# Shaping a minibinder against a DUF6869 domain

The target is a DUF6869 domain-containing protein from Gammaproteobacteria; the sequence shown may be just one domain of it. Its binding site spans several helices and neighboring loops, where many acidic side chains lie among a few nonpolar ones.

Target sequence: MEMEEFNAWVDAYIEVHDSDGANDEHHPCYWAIEKFADMEMDFPDLNWAAMLQIISTTTSDSVIQSLAEGPLEELVELHGVEYIDKIEKEAQSNLNFRLLLRELIETTDKTIWNRILRARSDD

The starting binder, a 94-residue minibinder: PTVEERLEIAIGLLRRYGPPWEEFFREQLERLLREGLTPENVAELKREAERRFSELAREQGVEPFDPSTERGQRRIVLAVQKLMFAVRRAQREA

All structures here are computed, and every gain, loss or tie is a computational estimate, not a measurement. Each variant makes replacements in the binder and is compared with the baseline, the best design so far.

## 1. P64V and L78Y

What happens with P64V in a loop and L78Y in helix 4?

Prediction: The variant ranks higher and becomes the baseline.

Binder L78 rests against target E69, whereas Y78 lies against target G70 and E74. Glycine has no side chain, so it plausibly leaves room for a flat ring. Binder K82 also gains a salt bridge to target E40, though R16 loses a hydrogen bond to the target's E106 backbone. Position 64 makes no lasting contact either way. The tyrosine is the likelier contributor, but the two replacements are not separated.

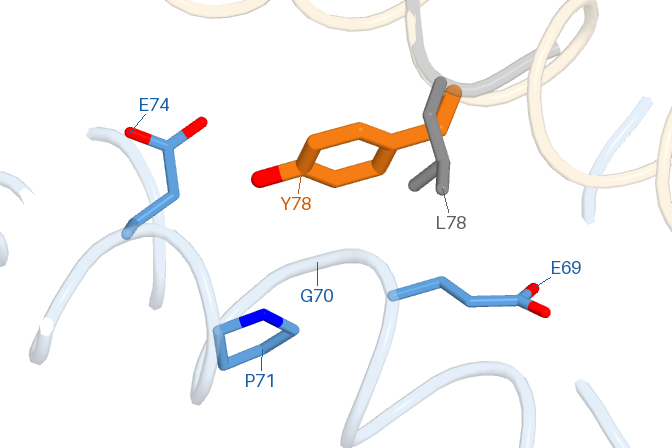
L78Y near target E69, G70, P71 and E74, with the old side chain gray, the new one orange and target residues blue. Each close-up shows one of several predicted models, with close polar atoms joined by dashes; the text follows the consensus of the predictions, so the two can differ.

## 2. R16Y and R88Q

How does the binder fare with R16Y in helix 1 and R88Q in helix 4?

Prediction: Predicted affinity falls.

R16 forms salt bridges with target E73 and E77 and leans on I105; Y16 only grazes target E106. R88 packs and pairs with target E34, which Q88 hardly reaches. Both replacements remove a positive charge facing glutamate, a likely cost on this acidic surface.

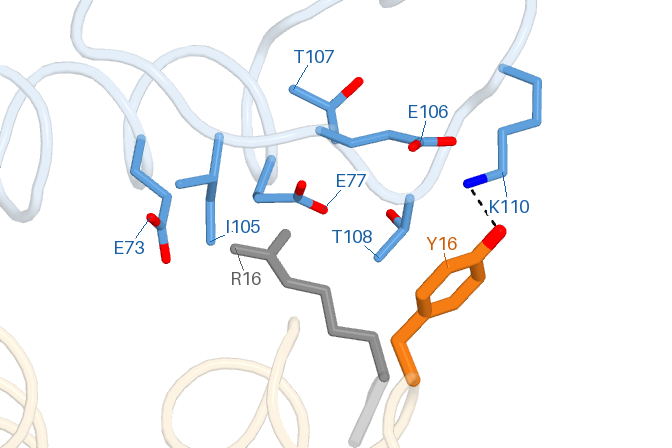
R16Y with target E73, E77 and I105 through T108.

## 3. R75Y and R89Y

What do R75Y and R89Y, both in helix 4, do?

Prediction: The variant is a poorer predicted binder.

Y75 keeps the arginine's packing on target E69 and adds I105, but gives up the salt bridge to E73. R89 holds target D38 through a salt bridge and a backbone hydrogen bond, while Y89 finds no stable partner. The added packing apparently cannot repay the lost charge pairs.

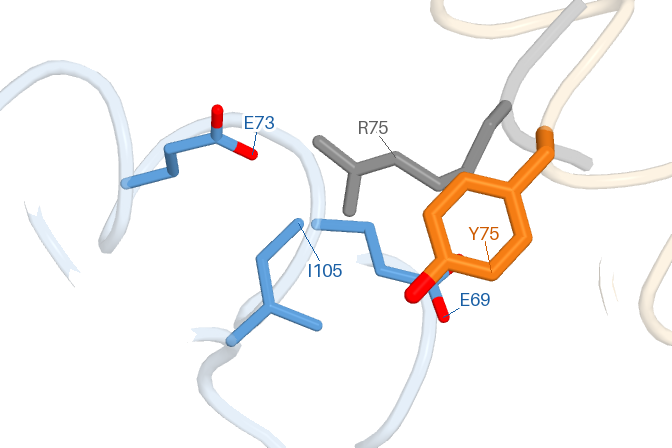
R75Y beside target E69, E73 and I105.

## 4. K46R and F85W

How do K46R in helix 3 and F85W in helix 4 compare with the baseline?

Prediction: The variant ranks far worse.

K46 pairs with target E25 and hydrogen-bonds to the N23 backbone. R46 bonds to N23 but loses the salt bridge despite keeping the charge. Binder V77 and M84 also come away from target A22 and E25. W85 retains the phenylalanine's contacts with target Y30, I33, E34 and A37, adding a hydrogen bond to Y30. Its larger ring may shift the fit, but the contacts do not fully explain so large a drop.

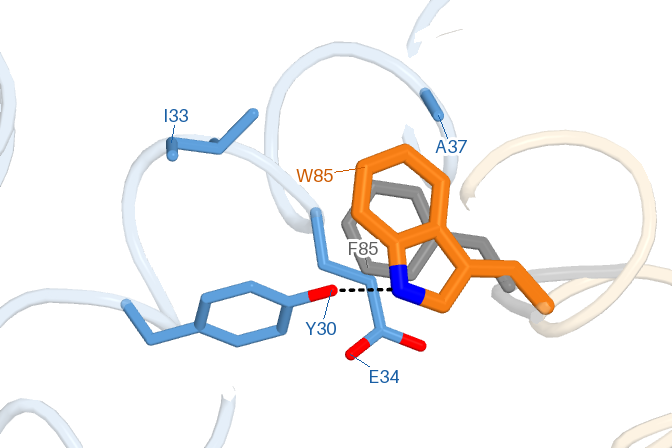
F85W among target Y30, I33, E34 and A37.

## 5. K46G and Y78R

What follows from K46G in helix 3 and Y78R in helix 4?

Prediction: The design is predicted to bind worse.

G46 has no side chain to reach target N23 or E25, and binder V77 and M84 again lose their hold on that loop. R78 merely brushes target E69 and G70, where the tyrosine sat against G70 and E74. Either loss could matter, and glycine may also destabilize its helix.

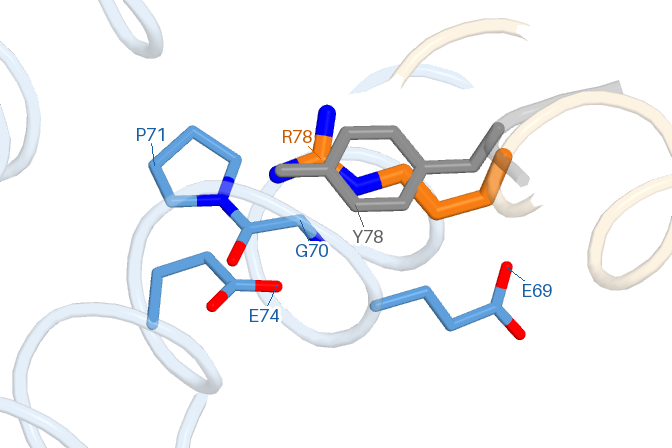
Y78R near target E69, G70, P71 and E74.

## 6. K46A and K82A

What is the effect of K46A in helix 3 with K82A in helix 4?

Prediction: Predicted affinity falls sharply.

Neither alanine keeps a regular contact. Gone are K46's links to target N23 and E25, and K82's salt bridges to target E40 and E74. Alanine suits a helix, so the missing length and charge are a likelier cause than a disturbed fold. How the cost divides between the lysines is unclear.

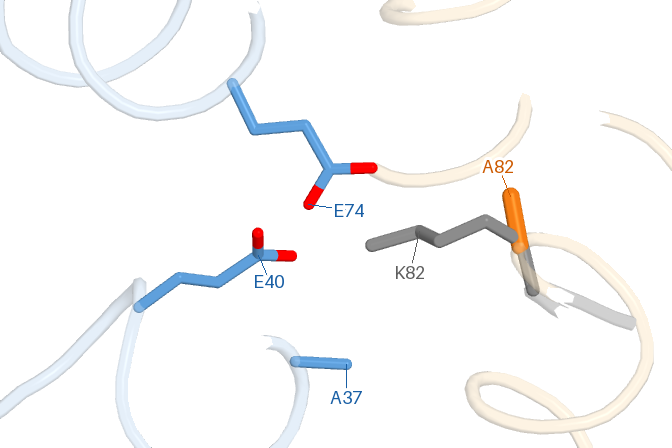
K82A with target A37, E40 and E74.

## 7. R71H and R74Y

Where do R71H and R74Y, both in helix 4, place the design?

Prediction: It ranks lower.

R71 only skims the target, and H71 gains hydrogen bonds to target Q65 and E69. Y74 still packs on target Q65, but lacks R74's hydrogen bond to it and salt bridge to E69. Since position 71 gains contacts, losing R74 is the more plausible cause.

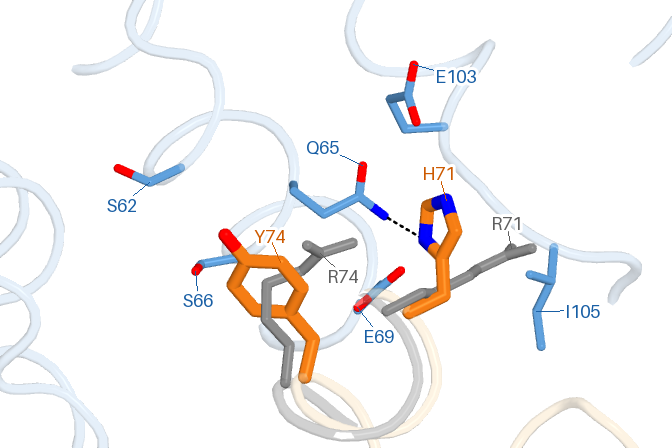
R74Y and R71H near target Q65, E69, E103 and I105.

## 8. Y78R and K82H

What happens when Y78R is paired with K82H in helix 4?

Prediction: The ranking is about the same, and the baseline stays.

R78 keeps the packing on target G70 but not on E74. H82 exchanges the lysine's salt bridges to target E40 and E74 for packing and a hydrogen bond with E74. Neither Y78 nor K82 therefore seems indispensable. This also points toward K46G as the cost in variant 5, although H82 might be compensating here.

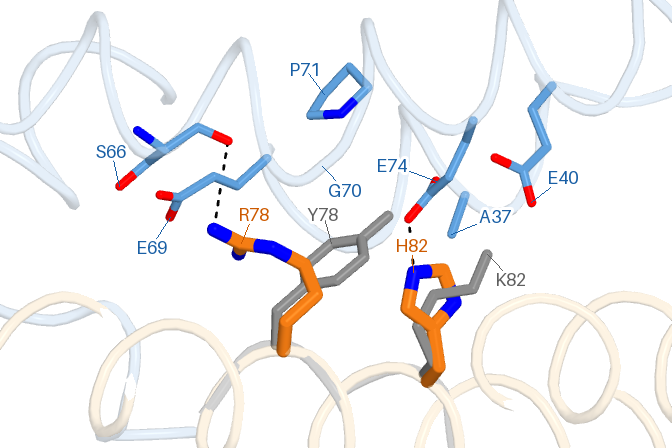
Y78R and K82H near target E40, E69, G70 and E74.

## 9. K46Y and R71M

How does the design respond to K46Y in helix 3 and R71M in helix 4?

Prediction: It is a poorer predicted binder.

Y46 loses the lysine's hold on target N23 and E25, and binder V77 and M84 slip off that loop. M71, like the arginine before it, is only at the fringe of target E69. The clearer loss is at position 46, where a bulky neutral ring seems no substitute for a flexible, charged side chain.

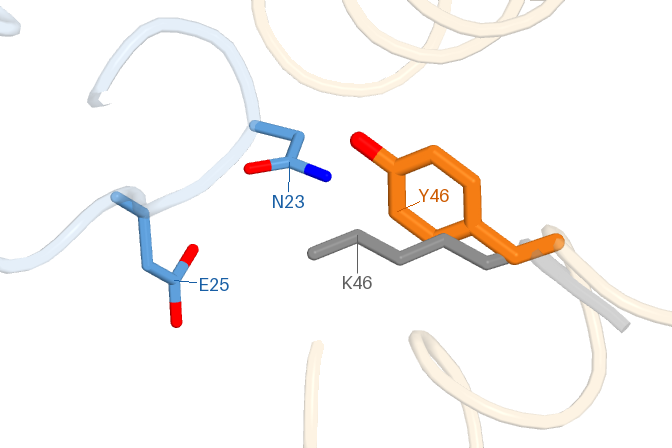
K46Y beside target N23 and E25.

## 10. P1R and I9L

What comes of P1R at the N-terminus and I9L in helix 1?

Prediction: Predicted affinity is essentially unchanged, so neither replacement is kept.

P1 lies against target M41 and D42, which R1 only grazes. L9 preserves the isoleucine's packing on target M41 but not on target L78, which binder L13 now touches. One nonpolar neighbor may be covering for another.

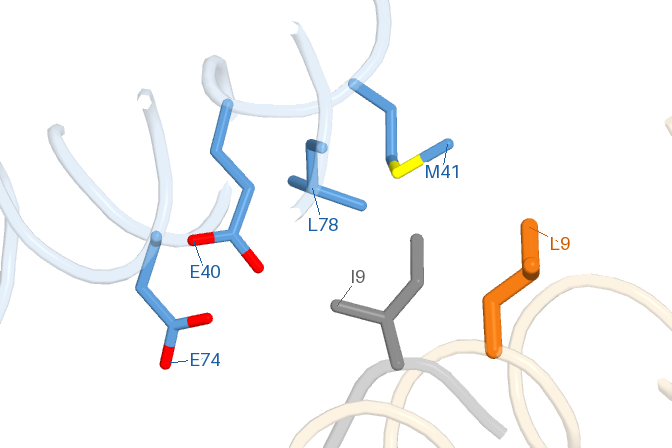
I9L with target E40, M41, E74 and L78.

## 11. Y17V and F85L

What do Y17V in helix 1 and F85L in helix 4 bring?

Prediction: The variant is predicted to bind much worse.

V17 loses only a faint contact with target I105. L85 stays on target A37 and reaches D38, but leaves Y30, I33 and E34. Binder R92 also loses its salt bridges to target E34 and D38. Leucine probably cannot cover the patch that the phenyl ring fills, though Y17V may share the cost.

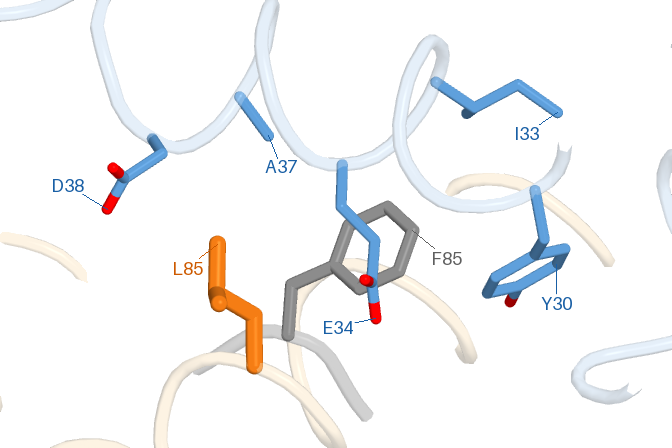
F85L among target Y30, I33, E34, A37 and D38.

## 12. R71Q and K82I

How do R71Q and K82I, both in helix 4, affect the design?

Prediction: It ranks about level with the baseline, which is retained.

Q71 turns a marginal contact into a hydrogen bond with target E69. I82 loses the salt bridges to target E40 and E74, remaining only faintly in touch with E74. As in variant 8, the lysine's charge looks dispensable, unless the accompanying replacement offsets its loss.

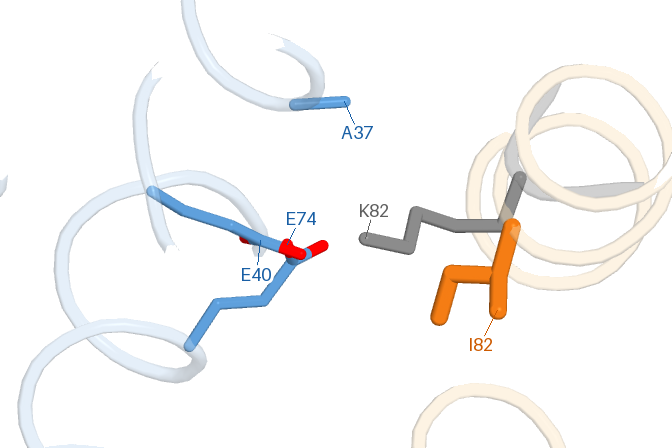
K82I with target A37, E40 and E74.

## 13. Q81G and R88H

What is the result of Q81G and R88H in helix 4?

Prediction: The design ranks far lower.

Q81 hydrogen-bonds to the target's A22 backbone and packs on I33; G81 scarcely touches target Y30. H88, shorter than arginine and usually neutral, loses target E34. Between them, the unchanged F85 leaves target Y30 and I33. These neighbors may help seat the ring, and glycine could loosen the helix too.

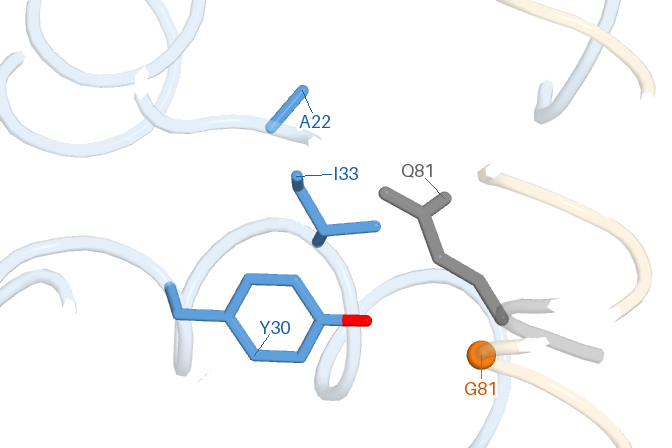
Q81G near target A22, Y30 and I33.

## 14. K46R and Y78L

What happens with K46R in helix 3 and Y78L in helix 4?

Prediction: Predicted affinity falls.

R46 again bonds to target N23 without pairing with E25. Binder L78 returns to target E69, giving up the tyrosine's packing on G70 and E74. That fits a benefit from tyrosine in variant 1, but K46R could also account for the decline.

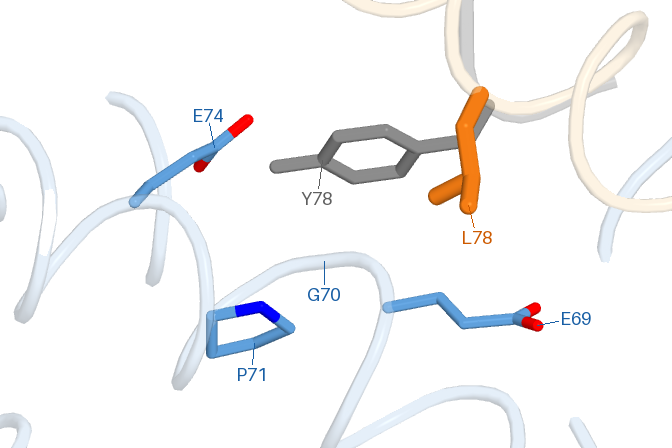
Y78L near target E69, G70, P71 and E74.

## 15. R75L and R88Y

How does helix 4 fare with R75L and R88Y?

Prediction: The variant is a much poorer predicted binder.

L75 loses the salt bridge to target E73 and hardly meets E69. Y88 has no lasting contact, where arginine packed and paired with target E34. Binder R92 also lets go of target D38. As in variants 2 and 3, neutral side chains appear ill suited to these acidic partners.

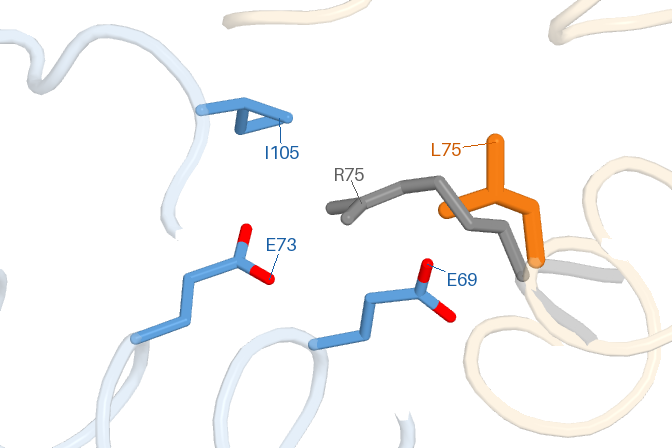
R75L beside target E69, E73 and I105.

## 16. A10V and P20A

What is the effect of A10V in helix 1 and P20A in helix 2?

Prediction: Predicted affinity rises, and this variant becomes the baseline.

V10 just reaches target M41, which the alanine did not. Position 20 has no steady target contact before or after. Binder R6, L13 and R16 gain packing on target M41, L78 and E77, respectively, while P1, M84 and R89 lose contacts. Helix 1 may sit more snugly, and removing proline may help helix 2, but neither explanation is isolated.

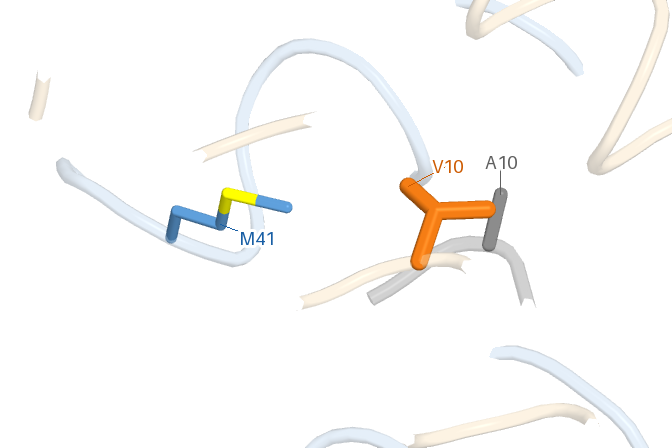
A10V beside target M41.

## 17. L14Y and W21V

What follows from L14Y in helix 1 and W21V in helix 2?

Prediction: The variant ranks better and becomes the baseline.

Neither position makes a lasting target contact, before or after. Binder L13 loses its packing on target E77, and R75 a hydrogen bond to the target's E69 backbone. The contacts do not explain the gain; altered packing within the binder is one possibility.

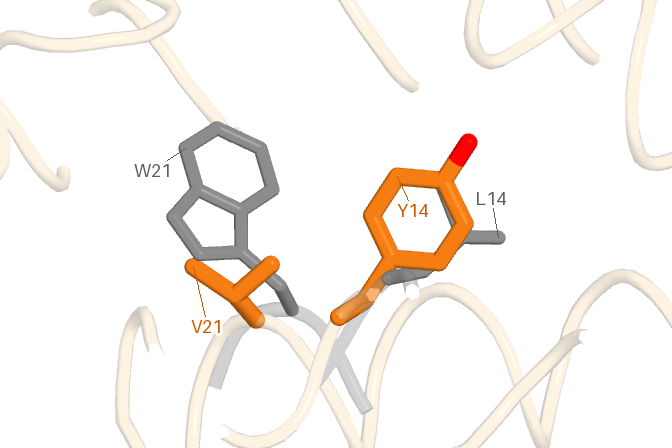
L14Y and W21V, with no target residue close enough to be drawn.

## The resulting design

Variant 17 is the best overall, carrying A10V, L14Y, P20A, W21V, P64V and L78Y. It ranks far better than the start, and its interface is predicted with confidence.

Final sequence: PTVEERLEIVIGLYRRYGPAVEEFFREQLERLLREGLTPENVAELKREAERRFSELAREQGVEVFDPSTERGQRRIVYAVQKLMFAVRRAQREA

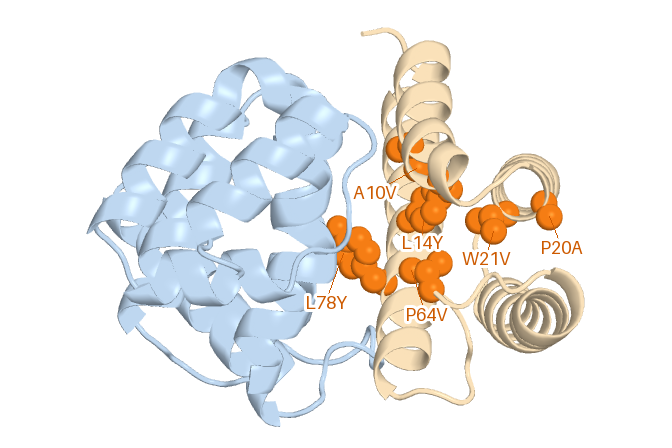
The final complex, with the target pale blue, the binder pale orange and side chains that differ from the start as orange spheres.

## What this target wants from a binder

The predictions favor long, positively charged side chains around well-fitted nonpolar contacts. Because replacements come in pairs, each position's role is an inference.

Binder helix 4 carries most of the interface. Phenylalanine is favored at 85, against target Y30, I33, E34 and A37, with Q81 beside it bonding to the A22 backbone. Tyrosine at 78 suits target G70 and E74. In helix 1, nonpolar I9 and L13 cover target M41 and L78.

Arginine is favored at binder position 16 for target E73 and E77, at 74 for E69, at 75 for E73, and at 88 for E34. Binder R6, R89 and R92 add salt bridges to target E34, D38 and D42 between them. Position 46 favors lysine for target N23 and E25: every variant replacing it ranks lower, even with arginine.

Binder positions 1, 9, 71 and 82 tolerate some change, and positions outside the interface are worth exploring. The predictions argue against resizing F85, cutting Q81 to glycine, replacing K46, or trading the arginines at 16, 74, 75 and 88 for neutral side chains.